The target is a bacterial relaxase/mobilization nuclease domain-containing protein.

Target sequence: MIVQFFNRGKGGGSGPIDYLLGKDRDREEARLLRGDPEETAALINSSDYAKKYTAGCLSFEESNNPAEQKHALMDSFEECIFAGLDKDQYNCLWVEHRDKGRLELNFVIPNIELLSGKRLQP

Starting nanobody, numbered sequentially along the chain: QWQLVESGGGLVQAGGSLRLSCTASGFPEEPYSMGWYRQTAGNEREWVAFIRRYRLTIYADSVKGRFTISRDNAKNTVYLQMNSLKPEDTAVYYCATSEYSRYDYEKYWGQGTPVTVSS

This is the structural model for those sequences.
């Protein structure tokens, strides 16, 4: 498993979501695993900061894992990156891609701490 | 079994107001996020507003300044106060959970409550 953070995050909320799911939510080999794309986009757009979101992926050399293993991996990642935060203090959208036979778990995180409204930098 | 029950829809003249309610029951934990969506005939559901457990509210641009979402956690109830209603606000309004719990990310929907705004 390889963790990658992308060098972007200054655009509006529709950009990363349209990339992950397709503009009409019709991207082949893409599956929404967690979250609400509209909620994530709205949270990104609410930010006054230059970097509005953090995006990246967990990459695997294997074919699709059982849904239980994927959710356990996402839980462990969130516990690590959001250490000290309660679940309702952050938002994290998860989209699965299967590109060229590889599994990718893609994440998009609005850079806002939801209790205070202040910047979150994962 | 979980249930989301909307109420408060009806017929109102343009410029009028309505207050929608959504009560959640049967959920083992309070939802982290609840919101409102709306749907017009022949179109997909459109997001309207959501509220996090601890006061963060976000609105669609089309309703900012006219609609206010609020939450009574003791009653597991979310309200949508809709002021200065326009004919384009005519839709079936759905309550939904957008993040249910720490360990359950399923989205749950109510049955909908119809709102008609006459000109």
């Amino acid at each position: 498993m390889i963790v990658q953070f992308f060098n972007r995050g200054k655009g509006g909320g529709s950009g990363p979501i349209d990339y992950l799911l397709g503009k009409d939510r019709d991207r082949e080999e893409a599956r929404l695993l967690r979250g609400d794309p509209e909620e994530t986009a709205a949270l990104i757009n609410s930010s006054d900061y230059a970097k509005k979101y953090t995006a990246g992926c967990l990459s695997f050399e294997e074919s699709n894992n059982p849904a239980e293993q994927k959710h356990a991996l996402m839980d462990s990642f969130e516990e690590c990156i959001f250490a000290g935060l309660d679940k309702d203090q952050y938002n994290c959208l998860w989209v699965e891609h299967r590109d060229k036979g590889r599994l990718e778990l893609n994440f998009v995180i609005p850079n806002i701490e939801l209790l205070s409204g202040k910047r979150l930098q994962p | 079994q979980w249930q989301l029950v909307e109420s408060g829809g009806g017929l109102v003249q343009a410029g009028g107001s309505l207050r929608l309610s959504c009560t959640a029951s049967g959920f083992p934990e309070e939802p982290y996020s609840m919101g409102w969506y709306r749907q017009t005939a022949g179109n997909e559901r459109e997001w309207v507003a959501f509220i996090r457990r601890y006061r963060l509210t976000i609105y669609a641009d089309s309703v900012k300044g006219r609609f206010t979402i609020s939450r009574d956690n003791a009653k597991n109830t979310v309200y949508l106060q809709m002021n200065s209603l326009k004919p384009e606000d005519t839709a079936v309004y759905y309550c939904a959970t957008s993040e249910y719990s720490r360990y359950d990310y399923e989205k749950y929907w109510g049955q909908g409550t119809p709102v008609t705004v006459s000109s």

All structures and binding effects here are computed predictions that would need experiments to confirm them.

## Variant 1: Glu99

The first mutation puts valine in place of the binder's Glu99, a CDR3 residue that hydrogen-bonds to target Asn91 and lies near the like-charged target Glu39. For this binder, valine is predicted to hinder binding, so the starting design remains the incumbent. Val99 makes no lasting contact, which suggests that the hydrogen bond is worth more than relief from charge repulsion.

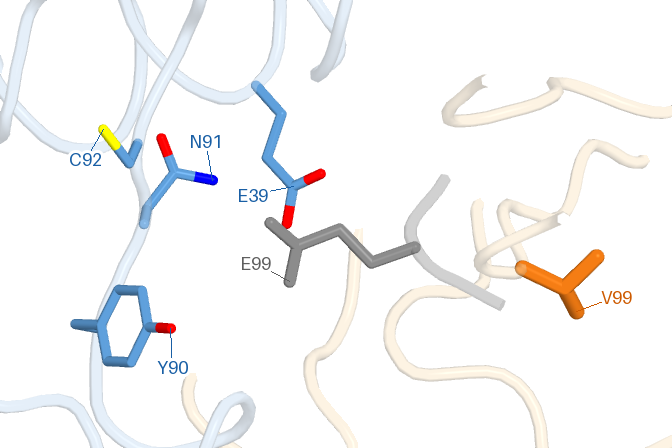
Valine (orange) in place of Glu99 (gray), with target Glu39, Tyr90, Asn91 and Cys92 in blue. These views use one predicted model apiece and draw its polar contacts as dashes; some don't hold up in repeat predictions, and the text doesn't count them.

## Variant 2: Phe50

Methionine goes in place of Phe50, whose ring in CDR2 rests against target Glu39 and Leu43. Following this mutation, the modelled complex is less stable, and the incumbent stays. Met50 keeps the Glu39 contact but loses Leu43. A flexible chain probably fills this space less well than a broad ring.

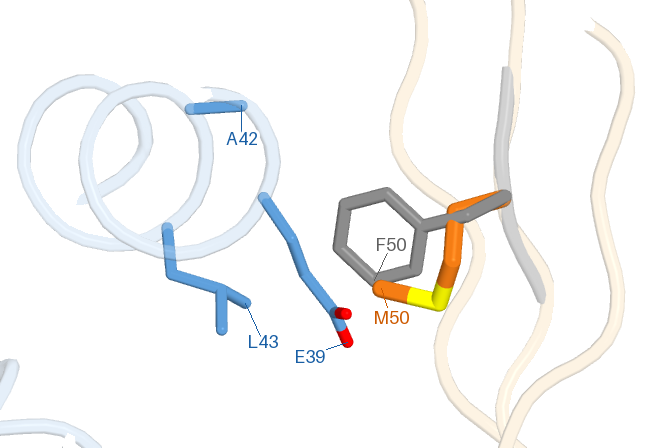
Methionine in place of Phe50, with target Glu39, Ala42 and Leu43.

## Variant 3: Tyr54

This variant has glycine in place of Tyr54, a CDR2 residue lying against target Asp88 and Leu115. Predicted engagement of the target persists essentially unchanged, and tyrosine is retained. Both contacts disappear with the ring, so they seem to add little net benefit here.

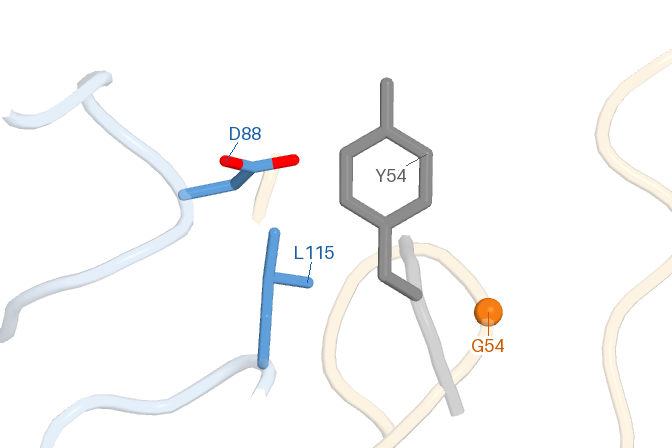
Glycine in place of Tyr54, with target Asp88 and Leu115.

## Variant 4: Ser33

In CDR1, tyrosine goes in place of Ser33, which hydrogen-bonds to target Glu39. Computed binding strength seems level with the incumbent's, so serine stays.

Tyr33 also bonds to Glu39 and presses against it, but the binder shifts. Its CDR2 gains hydrogen bonds to the backbone of target Tyr90 and Leu114, while its framework loses contacts with target Asp36, Glu38 and Ala42. The gains and losses may cancel.

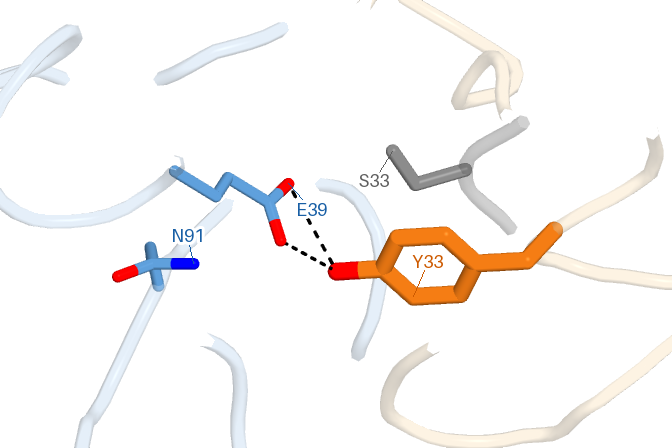
Tyrosine in place of Ser33, with target Glu39 and Asn91.

## Variant 5: Arg55

Next comes glycine in place of Arg55, a CDR2 residue with no persistent target contact. The binder bearing glycine is predicted to perform like the incumbent and is not adopted. Gly55 finds no partner either, which likely explains the indifference, although binder Tyr105 now meets target His71.

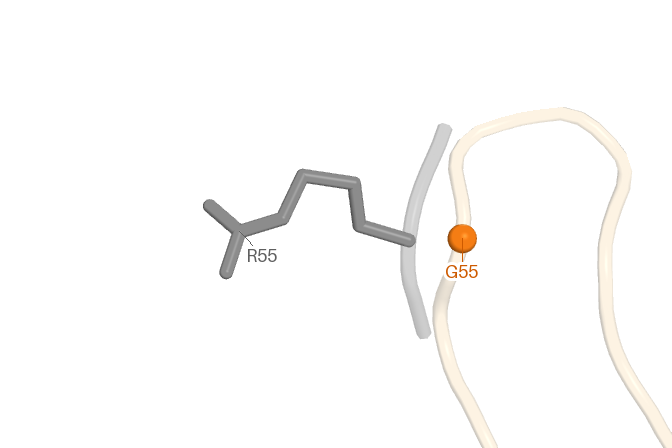
Glycine in place of Arg55, with no target residue near enough to show.

## Variant 6: Leu56

Phenylalanine goes in place of Leu56, which touches target Leu114 from CDR2. For this binder, the mutation is predicted to help binding, and the variant becomes the incumbent.

Phe56 reaches target Leu43, Ile112 and Gly117, so the larger ring plausibly buries more of this nonpolar patch. Other binder residues adjust: Ile58 picks up target Leu43, Phe50 trades that contact for target Glu38, and Ser98 gains a hydrogen bond to target Asp36.

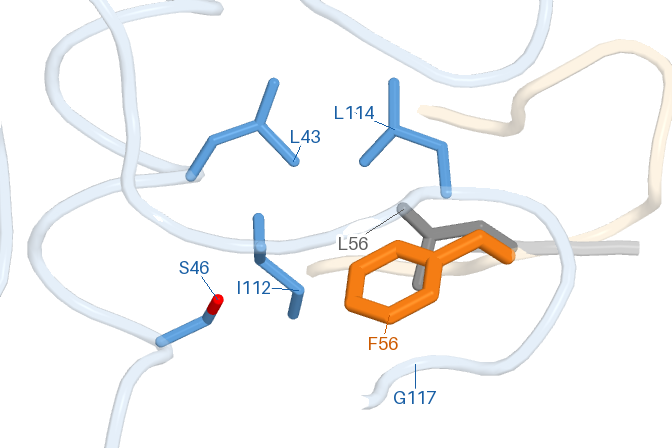
Phenylalanine in place of Leu56, with target Leu43, Ser46, Ile112, Leu114 and Gly117.

## Variant 7: Phe50

Lysine goes in place of the binder's Phe50, which now lies against target Glu38 and Glu39. Following this mutation, the complex is predicted to be far less stable, and phenylalanine stays.

Lys50 forms a salt bridge with Glu39, but binder Ser33 and Ser98 lose their hydrogen bonds to that residue, and Ser98 also releases target Asp36. The charge pair apparently cannot repay the loss of the ring and these bonds. As with methionine, the position seems to prefer an aromatic surface.

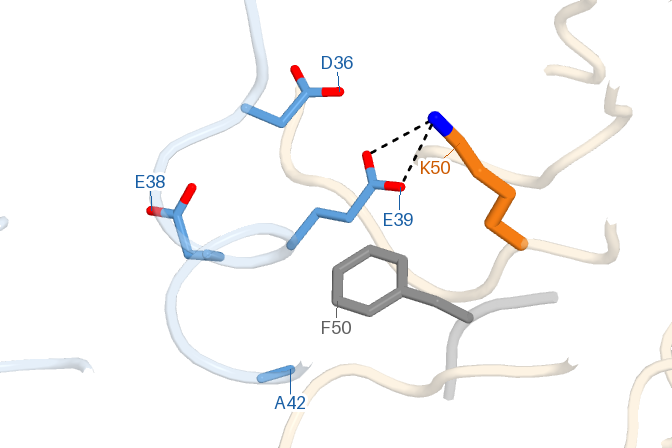
Lysine in place of Phe50, with target Asp36, Glu38, Glu39 and Ala42.

## Variant 8: Ile58

This variant carries leucine in place of Ile58, a CDR2 residue touching target Ala42 and Leu43. Modelled engagement holds about steady, so the incumbent stands. Leu58 keeps both contacts and adds target Ser46, while polar contacts elsewhere are both made and broken. Either isomer seems able to cover this stretch of helix.

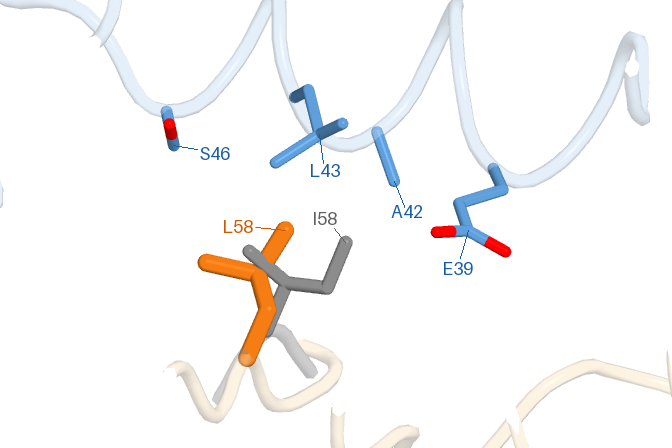
Leucine in place of Ile58, with target Glu39, Ala42, Leu43 and Ser46.

## Variant 9: Ser33

Arginine goes in place of the binder's Ser33, a hydrogen-bond partner of target Glu39. Predicted binding strength is far lower than for the incumbent, and the variant is dropped.

Arg33 makes salt bridges with target Asp36 and Glu39, but binder Phe50, Arg53 and Ser98 each lose a contact. Since tyrosine is tolerated here, bulk alone is an unlikely cause. Accommodating a long, charged side chain may cost more than its salt bridges return.

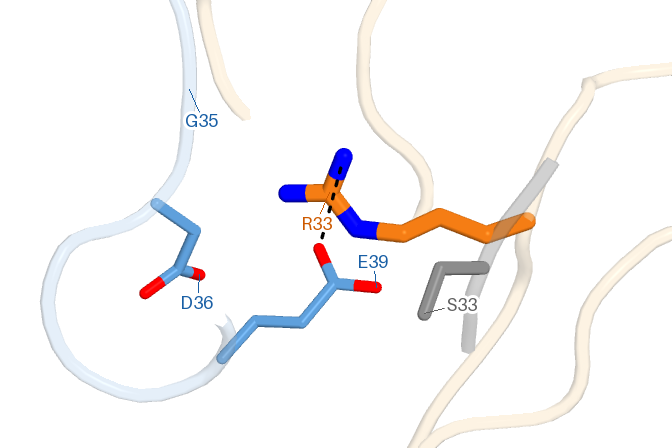
Arginine in place of Ser33, with target Gly35, Asp36 and Glu39.

## Variant 10: Arg52

Aspartate goes in place of Arg52, a CDR2 residue that forms a salt bridge with target Glu39 and leans on target Leu114. The binder bearing aspartate is predicted to underperform the incumbent by a wide margin and is discarded. No reliable bound arrangement emerges, so its contacts are unknown. One possibility is that the carboxylate is repelled by target Glu39 and poorly suited to the nonpolar Leu114.

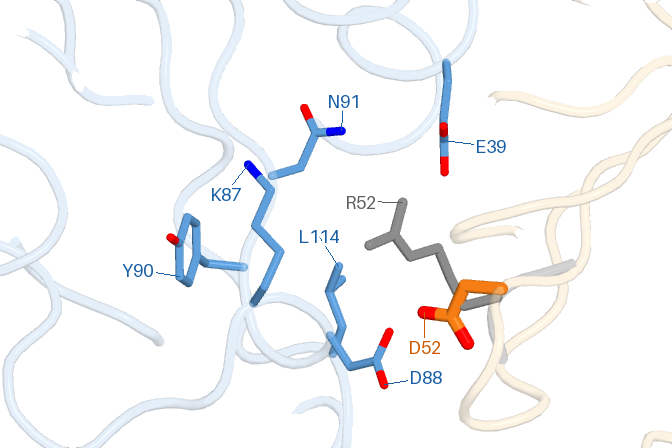
Aspartate in place of Arg52, overlaid on the incumbent's pose, with target Glu39, Lys87, Asp88, Tyr90, Asn91 and Leu114.

## Variant 11: Tyr32

In CDR1, leucine goes in place of Tyr32, which sits against target Lys87 and Asp88. For this binder, the mutation is computed to be binding-neutral, and it is not kept. Leu32 only grazes those residues, while contacts elsewhere come and go. The tyrosine ring's packing therefore appears dispensable.

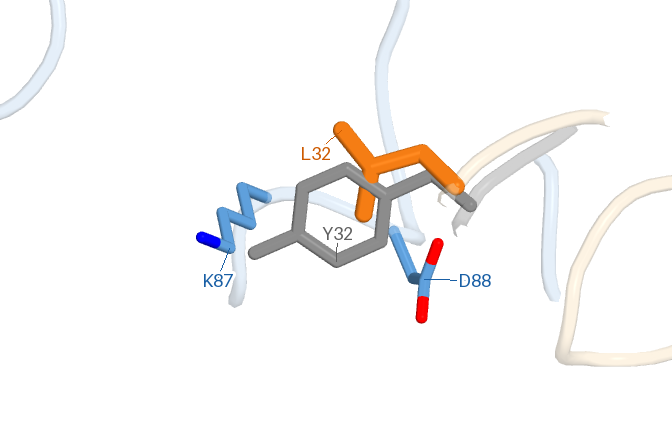
Leucine in place of Tyr32, with target Lys87 and Asp88.

## Variant 12: Ser98

Histidine goes in place of Ser98, which hydrogen-bonds from CDR3 to target Asp36 and Glu39. Following this mutation, the modelled complex is about equally stable, so serine remains. His98 still touches Asp36 but makes neither bond. A new salt bridge between binder Arg52 and target Asp88 may offer some compensation.

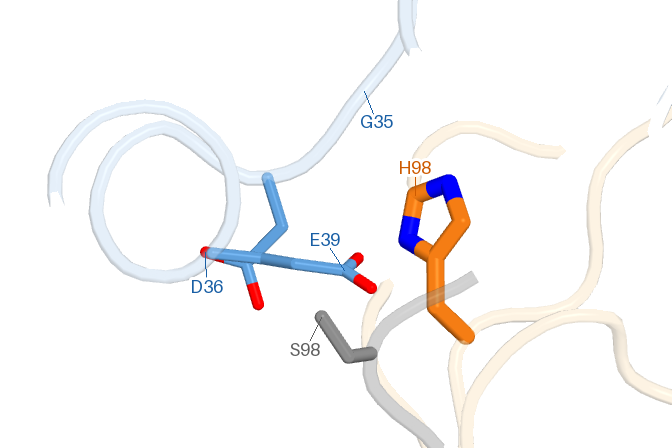
Histidine in place of Ser98, with target Gly35, Asp36 and Glu39.

## Variant 13: Tyr32

Histidine now goes in place of the binder's Tyr32, the ring resting on target Lys87 and Asp88. Predicted engagement of the target intensifies, and this variant, carrying His32 and Phe56, becomes the incumbent.

His32 preserves both contacts and adds a hydrogen bond to Asp88, which neither tyrosine nor leucine makes. That bond is a likely source of the gain. Elsewhere, binder Tyr54 reaches target Asp86, and binder Ser98 loses its bond to target Asp36.

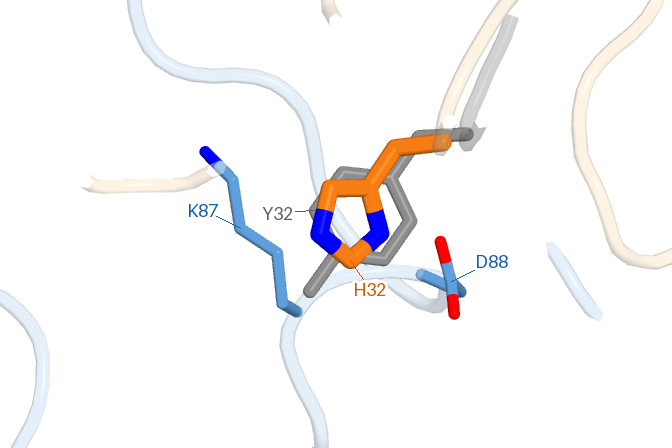
Histidine in place of Tyr32, with target Lys87 and Asp88.

## Variant 14: Arg102

In CDR3, glycine goes in place of Arg102, which only brushes target Arg34 and Lys87. Expected binding strength is level with the incumbent's, so arginine stays. Gly102 makes just a glancing contact with target His71, suggesting that the side chain contributes little in this design.

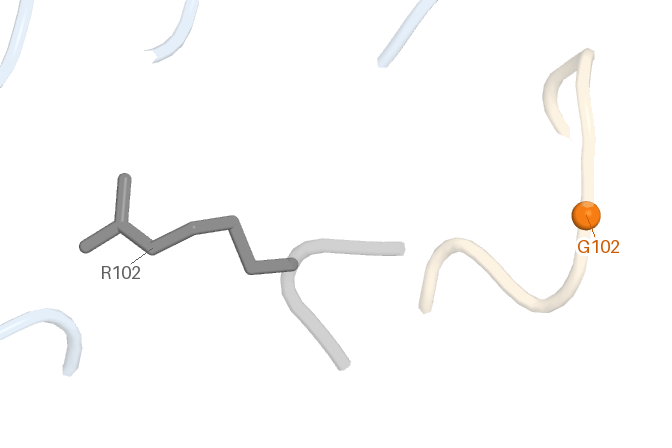
Glycine in place of Arg102, with the incumbent overlaid on the variant's pose and no target residue near enough to show.

## Variant 15: Arg52

Phenylalanine goes in place of the binder's Arg52, which pairs with target Glu39, touches target Leu114 and now hydrogen-bonds to the backbone of target Tyr90. The binder bearing phenylalanine is predicted to outperform the incumbent and replaces it.

Phe52 gives up both polar interactions and lies against target Glu39, Leu43 and Leu114. Taken with the aspartate result, this suggests that covering nonpolar surface matters more here than pairing charges, perhaps because a ring sheds water more cheaply.

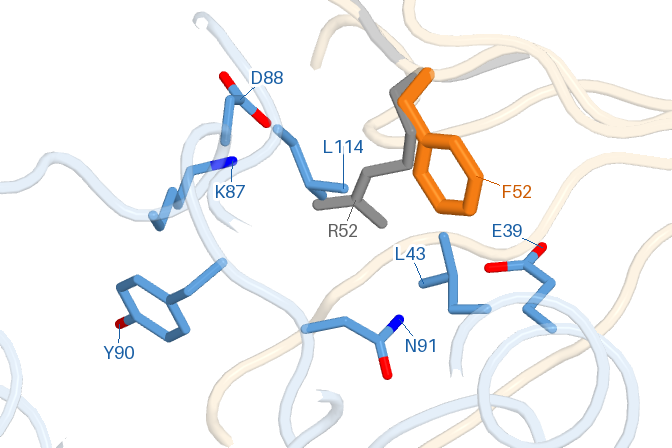
Phenylalanine in place of Arg52, with target Glu39, Leu43, Lys87, Asp88, Tyr90, Asn91 and Leu114.

## What the target wants

The best design combines His32, Phe52 and Phe56 and is predicted to bind far better than the starting nanobody, with a confidently modelled interface.

Final sequence: QWQLVESGGGLVQAGGSLRLSCTASGFPEEPHSMGWYRQTAGNEREWVAFIFRYRFTIYADSVKGRFTISRDNAKNTVYLQMNSLKPEDTAVYYCATSEYSRYDYEKYWGQGTPVTVSS

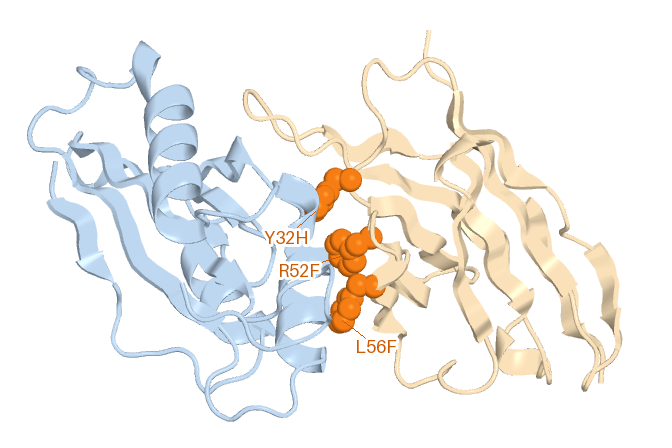
The final complex, with the target in pale blue, the binder in pale orange and the mutated side chains as orange spheres.

The predictions favor aromatic rings at binder positions 50, 52 and 56, with an aliphatic side chain at 58. Together these cover the target's helix from Glu38 to Leu43 and its neighboring Ile112 and Leu114.

Around this core, they favor well-placed polar partners: histidine at binder position 32 for target Asp88, and glutamate over valine at 99. The final model also has binder Ser33 bonding to target Glu39, binder Arg53 pairing with target Asp88, and binder Ser98 and Lys107 holding target Asp36. Binder Tyr105 lies along the target's strand from Leu32 to Arg34.

The predictions argue against losing the ring at binder position 50, placing aspartate at 52, or chasing the target's acidic residues with lysine at 50 or arginine at 33, where new salt bridges come at the expense of existing contacts.